# Designing a minibinder against LiaR

The site on the transcriptional regulatory protein LiaR posed a mixed chemical problem. A binder had to satisfy the backbone hydrogen bonds of a strand edge, cover a patch of aliphatic side chains, and accommodate the acidic and basic residues around it. All structures and changes in binding described here were computed predictions, not experimental observations.

Target sequence: MSDAPAPDIVIALEIDDPVLADRLATLLGGVAGLRLAVPGEQATAAIVARSKEAGAGGDFELTPRELDVLALLAEGASNKMIAQRLGISVHTAKFHVGSLLDKLDATGRTDAVAHAARRGVINL

Starting binder: SLYFEVYPKLNRRQVEILYDVFDVLRRDYEASDEDDEDTIEIKEFLKSFGDDLERLRREVEEREAN

Predicted structure:
Amino acid sequence: MSDAPAPDIVIALEIDDPVLADRLATLLGGVAGLRLAVPGEQATAAIVARSKEAGAGGDFELTPRELDVLALLAEGASNKMIAQRLGISVHTAKFHVGSLLDKLDATGRTDAVAHAARRGVINL
Amino acid sequence: SLYFEVYPKLNRRQVEILYDVFDVLRRDYEASDEDDEDTIEIKEFLKSFGDDLERLRREVEEREAN
Repeated sequence: MSDAPAPDIVIALEIDDPVLADRLATLLGGVAGLRLAVPGEQATAAIVARSKEAGAGGDFELTPRELDVLALLAEGASNKMIAQRLGISVHTAKFHVGSLLDKLDATGRTDAVAHAARRGVINL
Repeated sequence: SLYFEVYPKLNRRQVEILYDVFDVLRRDYEASDEDDEDTIEIKEFLKSFGDDLERLRREVEEREAN
């Protein structure tokens, strides 16, 4: 049991609609080589649900990946360091940083951390 | 709405597994005779997911072309 081979991919379902989440979990459970992440586990990829207005309407809800990126920004990590620590490309890290700046209505990395701290998203 | 996030460079096997995910979800919504909210959500997701998978596949193929 403890020596079972690792899955080829781990996918998180970050979905707050319990009916949809259960349907997707059932369907994906039949896919060979795939495991669903347990809550709080860092996954290779995620299927995420959010409102249509989350990115445009100021609904302040960050994905777990965005929270991971934000925590690293608060530590002063560069995009390259973020990529290394999260196991993603520098291009993807830059994309996540840019998305965070938009969501936080921030002009830069330090400003983003301050905004997130004031809103209670992270602890400084 | 649903969307897909991927973090690292994926290898060919991982991308092939994601295509299996696409096929499972597509078959499910095609088998549904109902336009319930969950079926509509899956259908909308597949539009962007298919584009993401095509990009990922091209990236793998470019890496393996040498």

The starting binder's strand paired with target A46, V48 and R50. Its first helix lay across target I9, L27, L28 and V31, while its second met target L20, R23, L24 and I47. Each variant was compared with the baseline, meaning the best design up to that point. Residues belong to the binder unless marked as the target's.

## The helical face and the strand edge

V21P/I42W ranked far worse than the starting design. P21 kept target V31 but lost target L28, while W42 met the same target residues as the isoleucine had: L20, R23 and L24. Proline may have distorted the first helix, or tryptophan may have fitted poorly, but the two effects could not be separated.

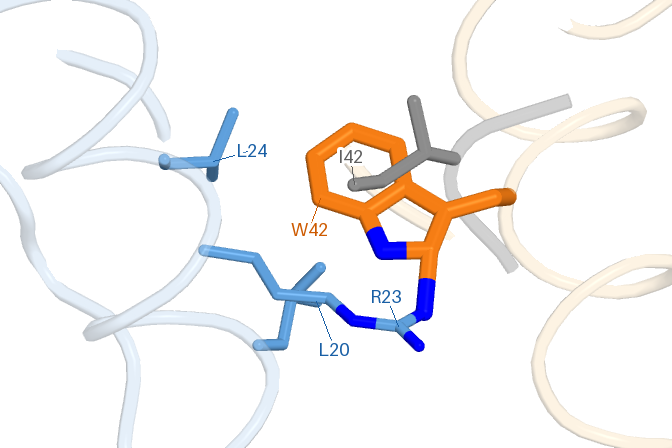
I42W is shown beside target L20, R23 and L24, with the old side chain gray, the new one orange and the target's residues blue. Only one of the repeated predictions is pictured each time, with dashes for its possible hydrogen bonds; the text follows the consensus of the predictions, so the two can differ.

F4W/L25A was predicted to be damaging. Tryptophan extended the reach of position 4 from target A45 to target I11 and I47, and A25 still touched target L27. However, Y3 lost its hydrogen bond to target R50, and V6 and P8 lost packing, suggesting that the larger ring unsettled the strand.

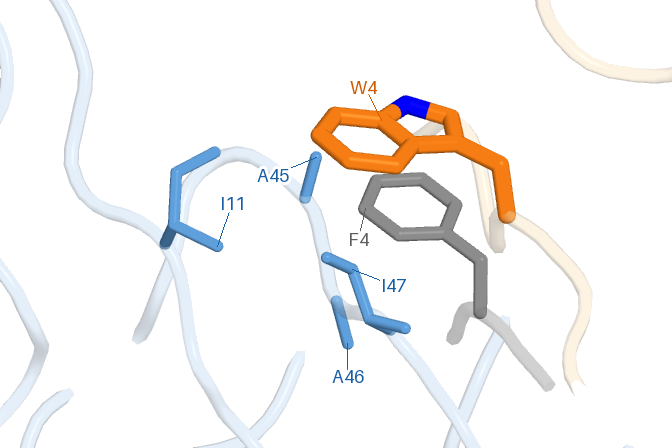
F4W is drawn with target I11, A45, A46 and I47.

Y3E/P8L ranked far worse, and the binder could not be placed reliably. In the baseline, Y3 paired with the backbone of target V48 and lay against target R50, while P8 rested on target T44. Glutamate might have complemented the arginine's charge, but it lacks the ring and forms strands less readily.

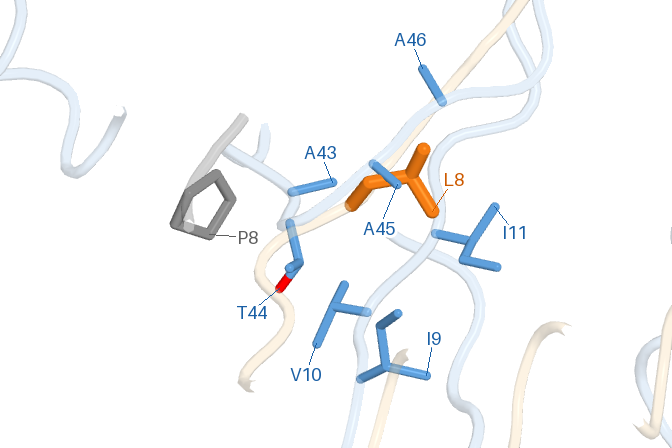
P8L is overlaid on the baseline pose near target I9, T44 and A45.

E5L/Y7V/Q14R was predicted to be severely damaging and left the binding mode uncertain. E5 had paired with target A46, Y7 had covered target A43 through A45, and Q14 had hydrogen-bonded to the backbone of target D8. Losing the broad tyrosine surface was one plausible cause.

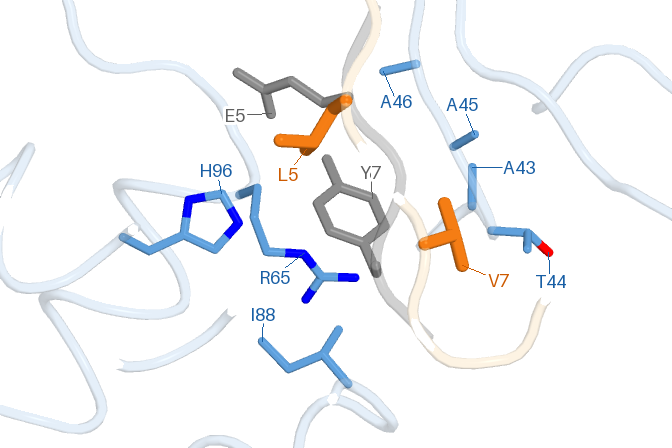
Y7V and E5L appear on the baseline pose with target A43 through A46 and R65.

## The second helix and the surface around target D102

K43F/E44R ranked better and became the baseline. Neither original residue had engaged the target consistently. In a shifted pose, F43 lay against target G98, while R44 formed a salt bridge with target D102 and a hydrogen bond to the backbone of target A106. Glycine leaves room for a ring to approach a helix closely. Together these gains apparently outweighed R44's proximity to the positive target K52 and the loss of Y3's hydrogen bond to target R50.

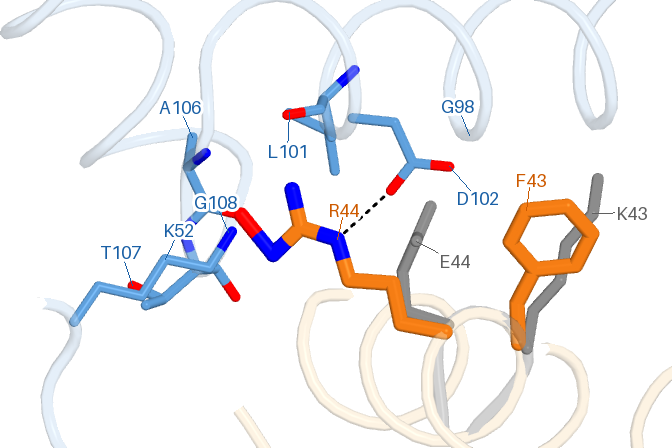
K43F and E44R are shown near target K52, G98, D102 and A106, with the old binder laid onto the new pose.

L25K/D35Q/R44W ranked far below this new baseline, with no dependable placement. It put a charge where L25 had covered target L27, and removed the charges behind two salt bridges, from D35 to target K94 and from R44 to target D102. Any of these could have mattered.

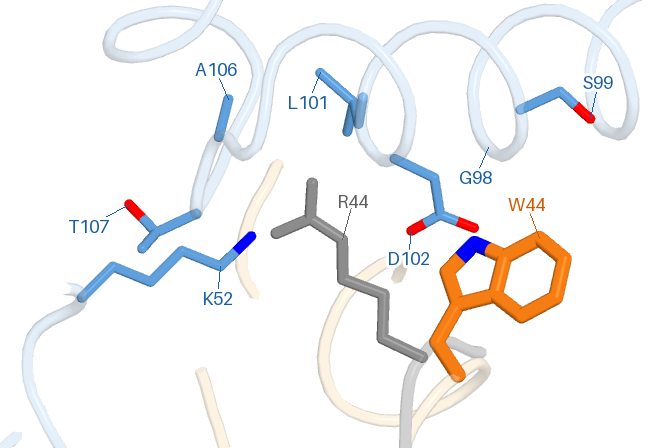
R44W is overlaid on the baseline pose beside target K52, D102 and A106.

## The paired strand

Y3E/P8L, now made alongside F43 and R44, was predicted to be strongly damaging. Again no clear pose emerged. The added helix contacts evidently could not compensate for altering Y3 beside target R50 and P8 beside target T44 together.

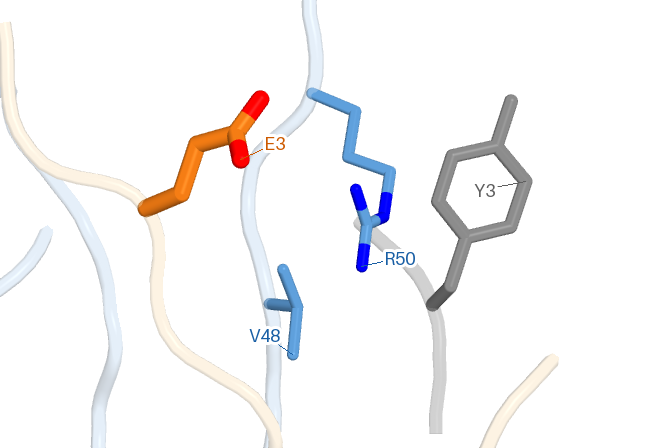
Y3E appears on the baseline pose with target V48 and R50.

With Y3P/E5R/L10I, the design ranked far worse and its position was unresolved. Proline lacks the amide hydrogen used in strand pairing, so it probably disrupted the link to target V48. E5R also removed a salt bridge to target R50, whereas L10 had only grazed target I9 and T44.

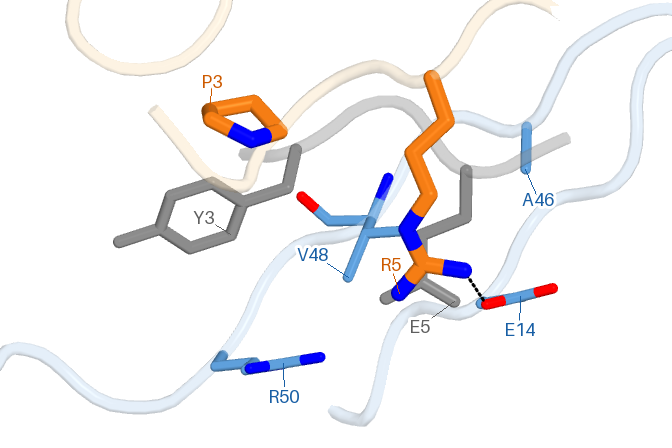
Y3P and E5R are drawn with target E14, A46, V48 and R50.

## The helices and their adjoining segments

L18V/F43L/R44K was predicted to be very damaging, and no trustworthy complex resulted. Each edit kept the chemical class but changed the shape. Smaller side chains may have fitted target I9 and G98 less well, and lysine may not have bridged target D102 and A106 as arginine's branched head did.

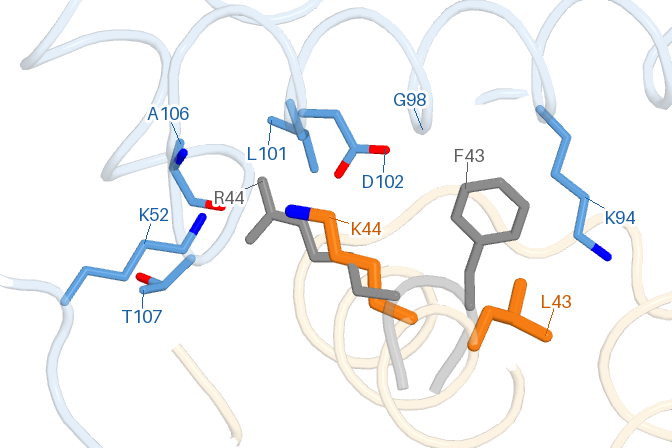
F43L and R44K are overlaid on the baseline pose near target G98, D102 and A106.

S32D/F43N ranked worse. The backbone hydrogen bond from position 32 to target K94 disappeared, and N43 did not replace the ring's contact with target G98. The binder shifted, with D38, T39 and I42 losing contacts at target L20 and R23, which suggested that these neighboring patches supported each other.

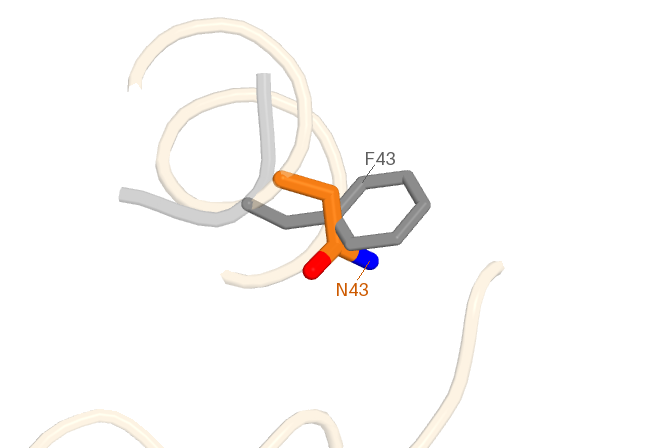
F43N is shown with the old binder laid onto the new pose and no target residue near enough to draw.

For I17T/V24A/E37D, the prediction was heavily damaging, without a settled pose. I17 had nestled among target D8, I9, G33 and L34, and V24 had touched target L27, while E37 had no regular partner. Reduced hydrophobic coverage by the first helix was the likeliest explanation.

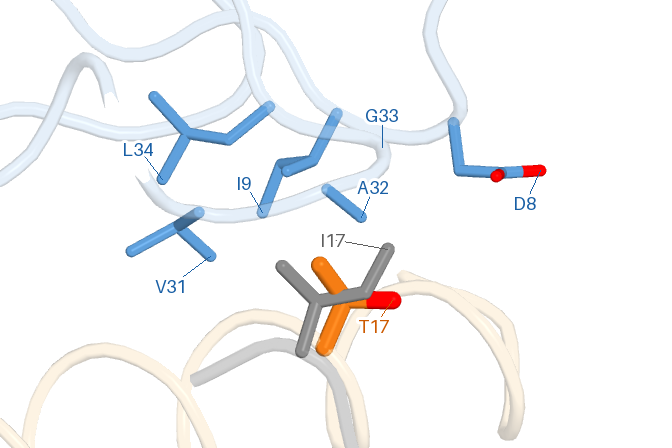
I17T appears on the baseline pose among target D8, I9, G33 and L34.

R13F/Q14E/F43L ranked far worse and could not be positioned with confidence. It removed R13's salt bridge to target D8 and introduced an acid at position 14, which may have repelled that same aspartate. The ring over target G98 was also gone, so the cause remained ambiguous.

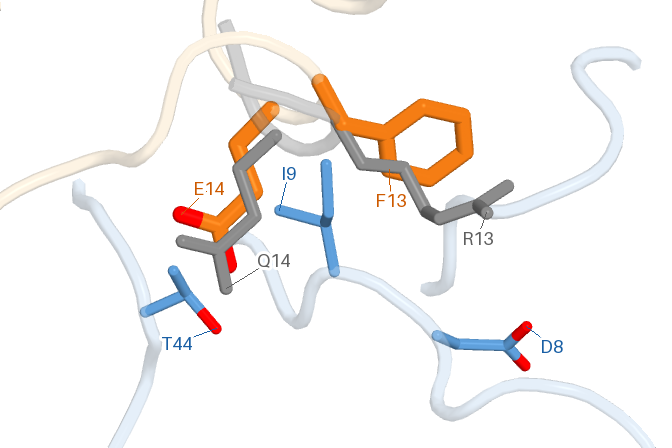
R13F and Q14E are drawn beside target D8, I9 and T44.

F4V/E34L was predicted to be highly damaging, leaving the complex ill defined. F4 had rested on target A45, and E34 had made no lasting contact. These sparse contacts did not explain so large an effect.

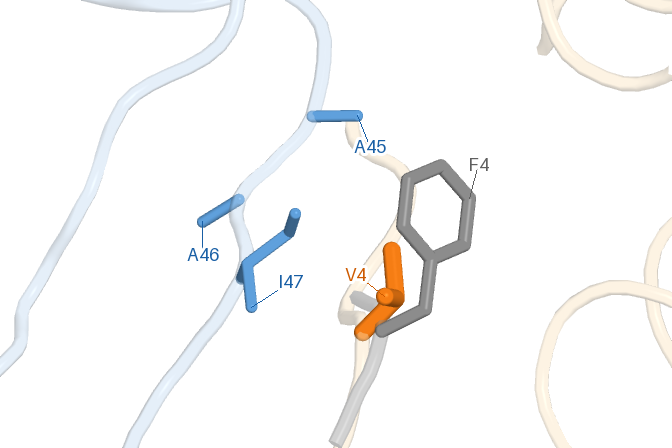
F4V is overlaid on the baseline pose next to target A45, A46 and I47.

D28L/I42K/F45W ranked far worse. L28 touched target R23 and L24 but could not keep the aspartate's salt bridge to that arginine. K42 left target R23 and L24, and W45 left target I47. As the pose moved, L2 also lost much of its packing. The cost of burying lysine may have contributed to the rearrangement.

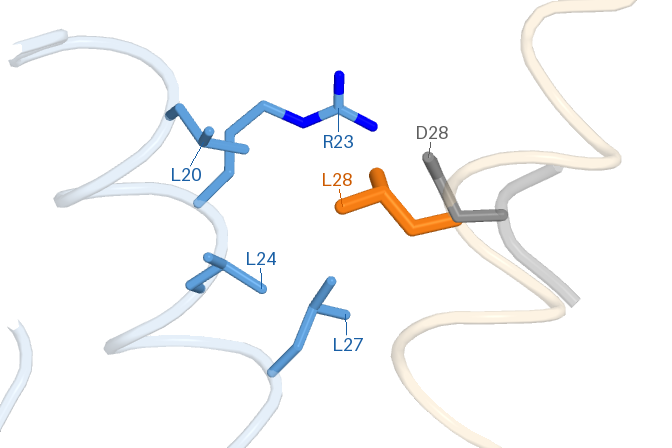
D28L is shown near target L20, R23, L24 and L27, with the old binder laid onto the new pose.

## The polar rim and nearby loops

V6Y/E37L/R44H was predicted to be damaging. Position 6 still only brushed target T44 and A45, and position 37 stayed unengaged. H44 touched target D102 but lacked the salt bridge and the hydrogen bond to target A106, making it the most plausible source of the decline.

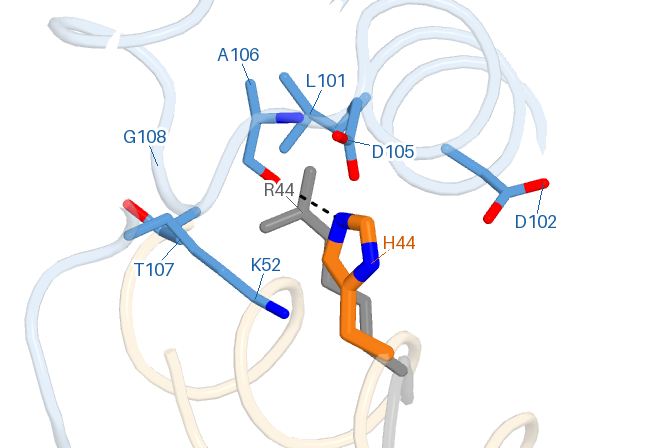
R44H is drawn with target K52, D102, D105 and A106.

E5R/P8L/D38H was predicted to be advantageous, and all three edits were carried forward. D38 had sat close to the like-charged target D17, whereas H38 hydrogen-bonded to it and lay against target V19 and L20. L8 added a backbone hydrogen bond with target T44, plausibly through the amide hydrogen that proline lacks. R5 kept its pairing with target A46 but lost its side-chain contacts with target V48 and R50.

No edit could be credited alone. Still, the presence of P8L and E5R here pointed to the Y3 edits as the likelier trouble in their earlier combinations.

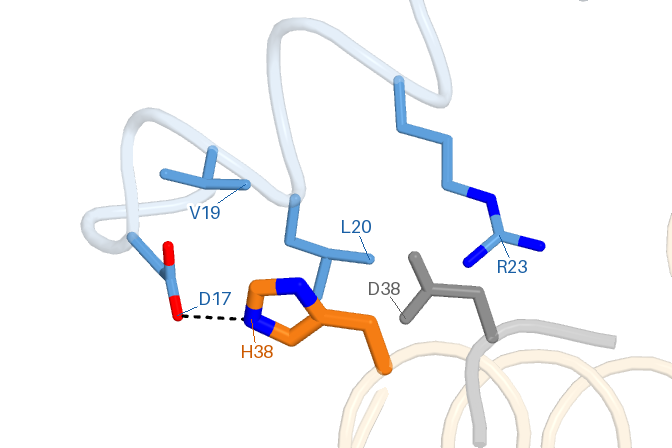
D38H appears beside target D17, V19, L20 and R23.

D23A/E41M ranked far worse than the updated baseline. Position 23 had no stable target partner before or after, while M41 gained one in target L20. Although other contacts formed, I17, V21 and V24 lost their packing on target L34, L28 and L27, respectively. The first helix may have been unseated indirectly.

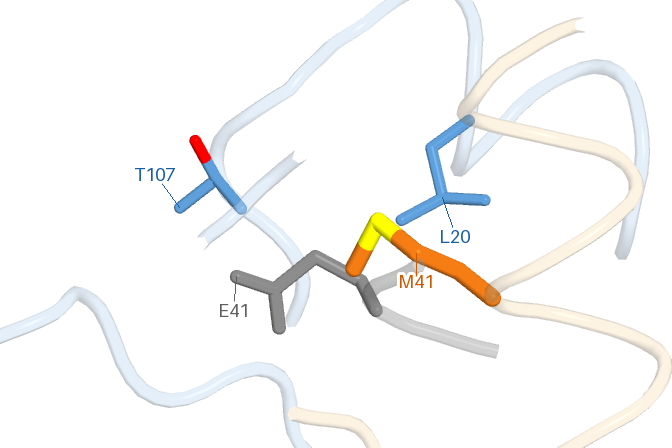
E41M is shown with target L20 and T107.

V6P/E34P/V60A was predicted to be tolerated, ranking about level, and the baseline was retained. Position 6 still skimmed target T44 and A45, position 34 lost a marginal contact with target K94, and position 60 remained outside the interface. Their peripheral roles probably allowed the edits, although Y29 and E30 lost contacts with target K94 and H91.

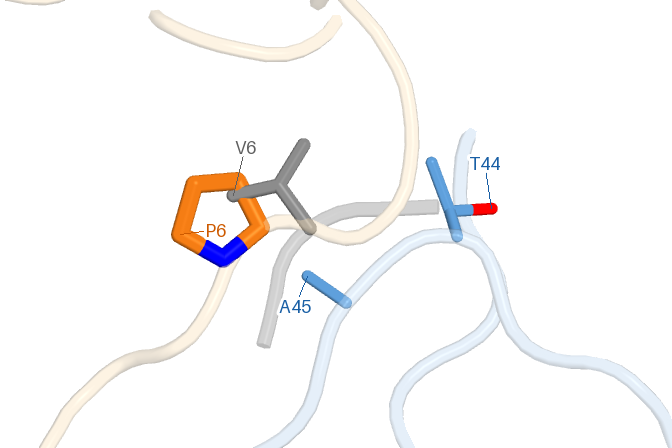
V6P is drawn next to target T44 and A45.

S1D/L18M/H38L ranked far worse and gave no reliable pose. S1 had paired with the backbone of target R50, and L18 had covered target I9. Leucine at position 38 could not reproduce histidine's hydrogen bond to target D17, a plausible but unisolated cause.

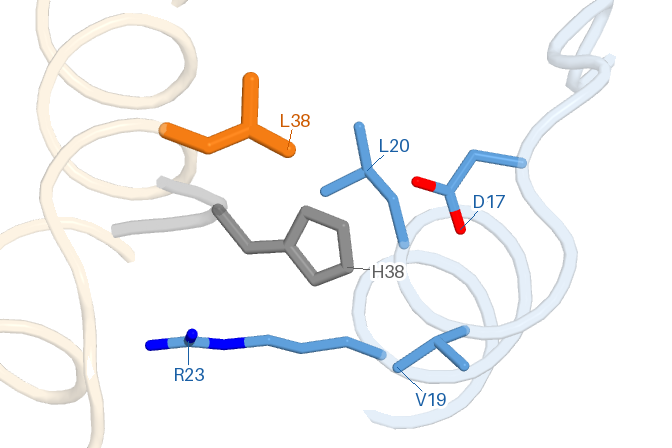
H38L is overlaid on the baseline pose near target D17, V19, L20 and R23.

## The whole interface

The best design carried E5R/P8L/D38H/K43F/E44R. It ranked far better than the start and had a confidently predicted interface.

Final binder: SLYFRVYLKLNRRQVEILYDVFDVLRRDYEASDEDDEHTIEIFRFLKSFGDDLERLRREVEEREAN

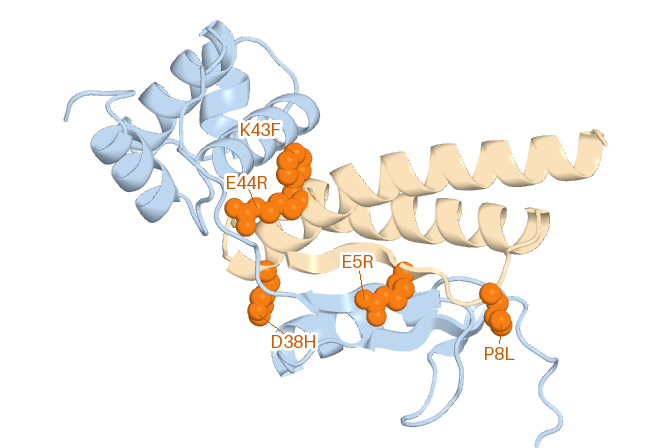
The final complex is shown with the target pale blue, the binder pale orange and the side chains that differ from the start as orange spheres.

The predictions favored backbone pairing through positions 1, 3, 5, 7 and 8, supported by leucine at 2 and aromatic rings at 3, 4 and 7. They favored aliphatic residues at 17, 18, 21, 24, 25 and 42 over the hydrophobic patch, with F45 on target I47 and F43 against target F95, G98 and S99. Around the rim, they favored complementary partners: R13 for target D8, D28 for target R23, D35 for target K94 and R109, H38 for target D17, and R44 for target D102 and D105.

The predictions disfavored variants with proline at 3 or 21, lysine at 25 or 42, smaller side chains on the first helix's contact face, or replacements for Y3, F4, F43 or R44. Added contacts alone did not ensure a better rank. Because every variant combined edits, these preferences for individual positions remained inferences.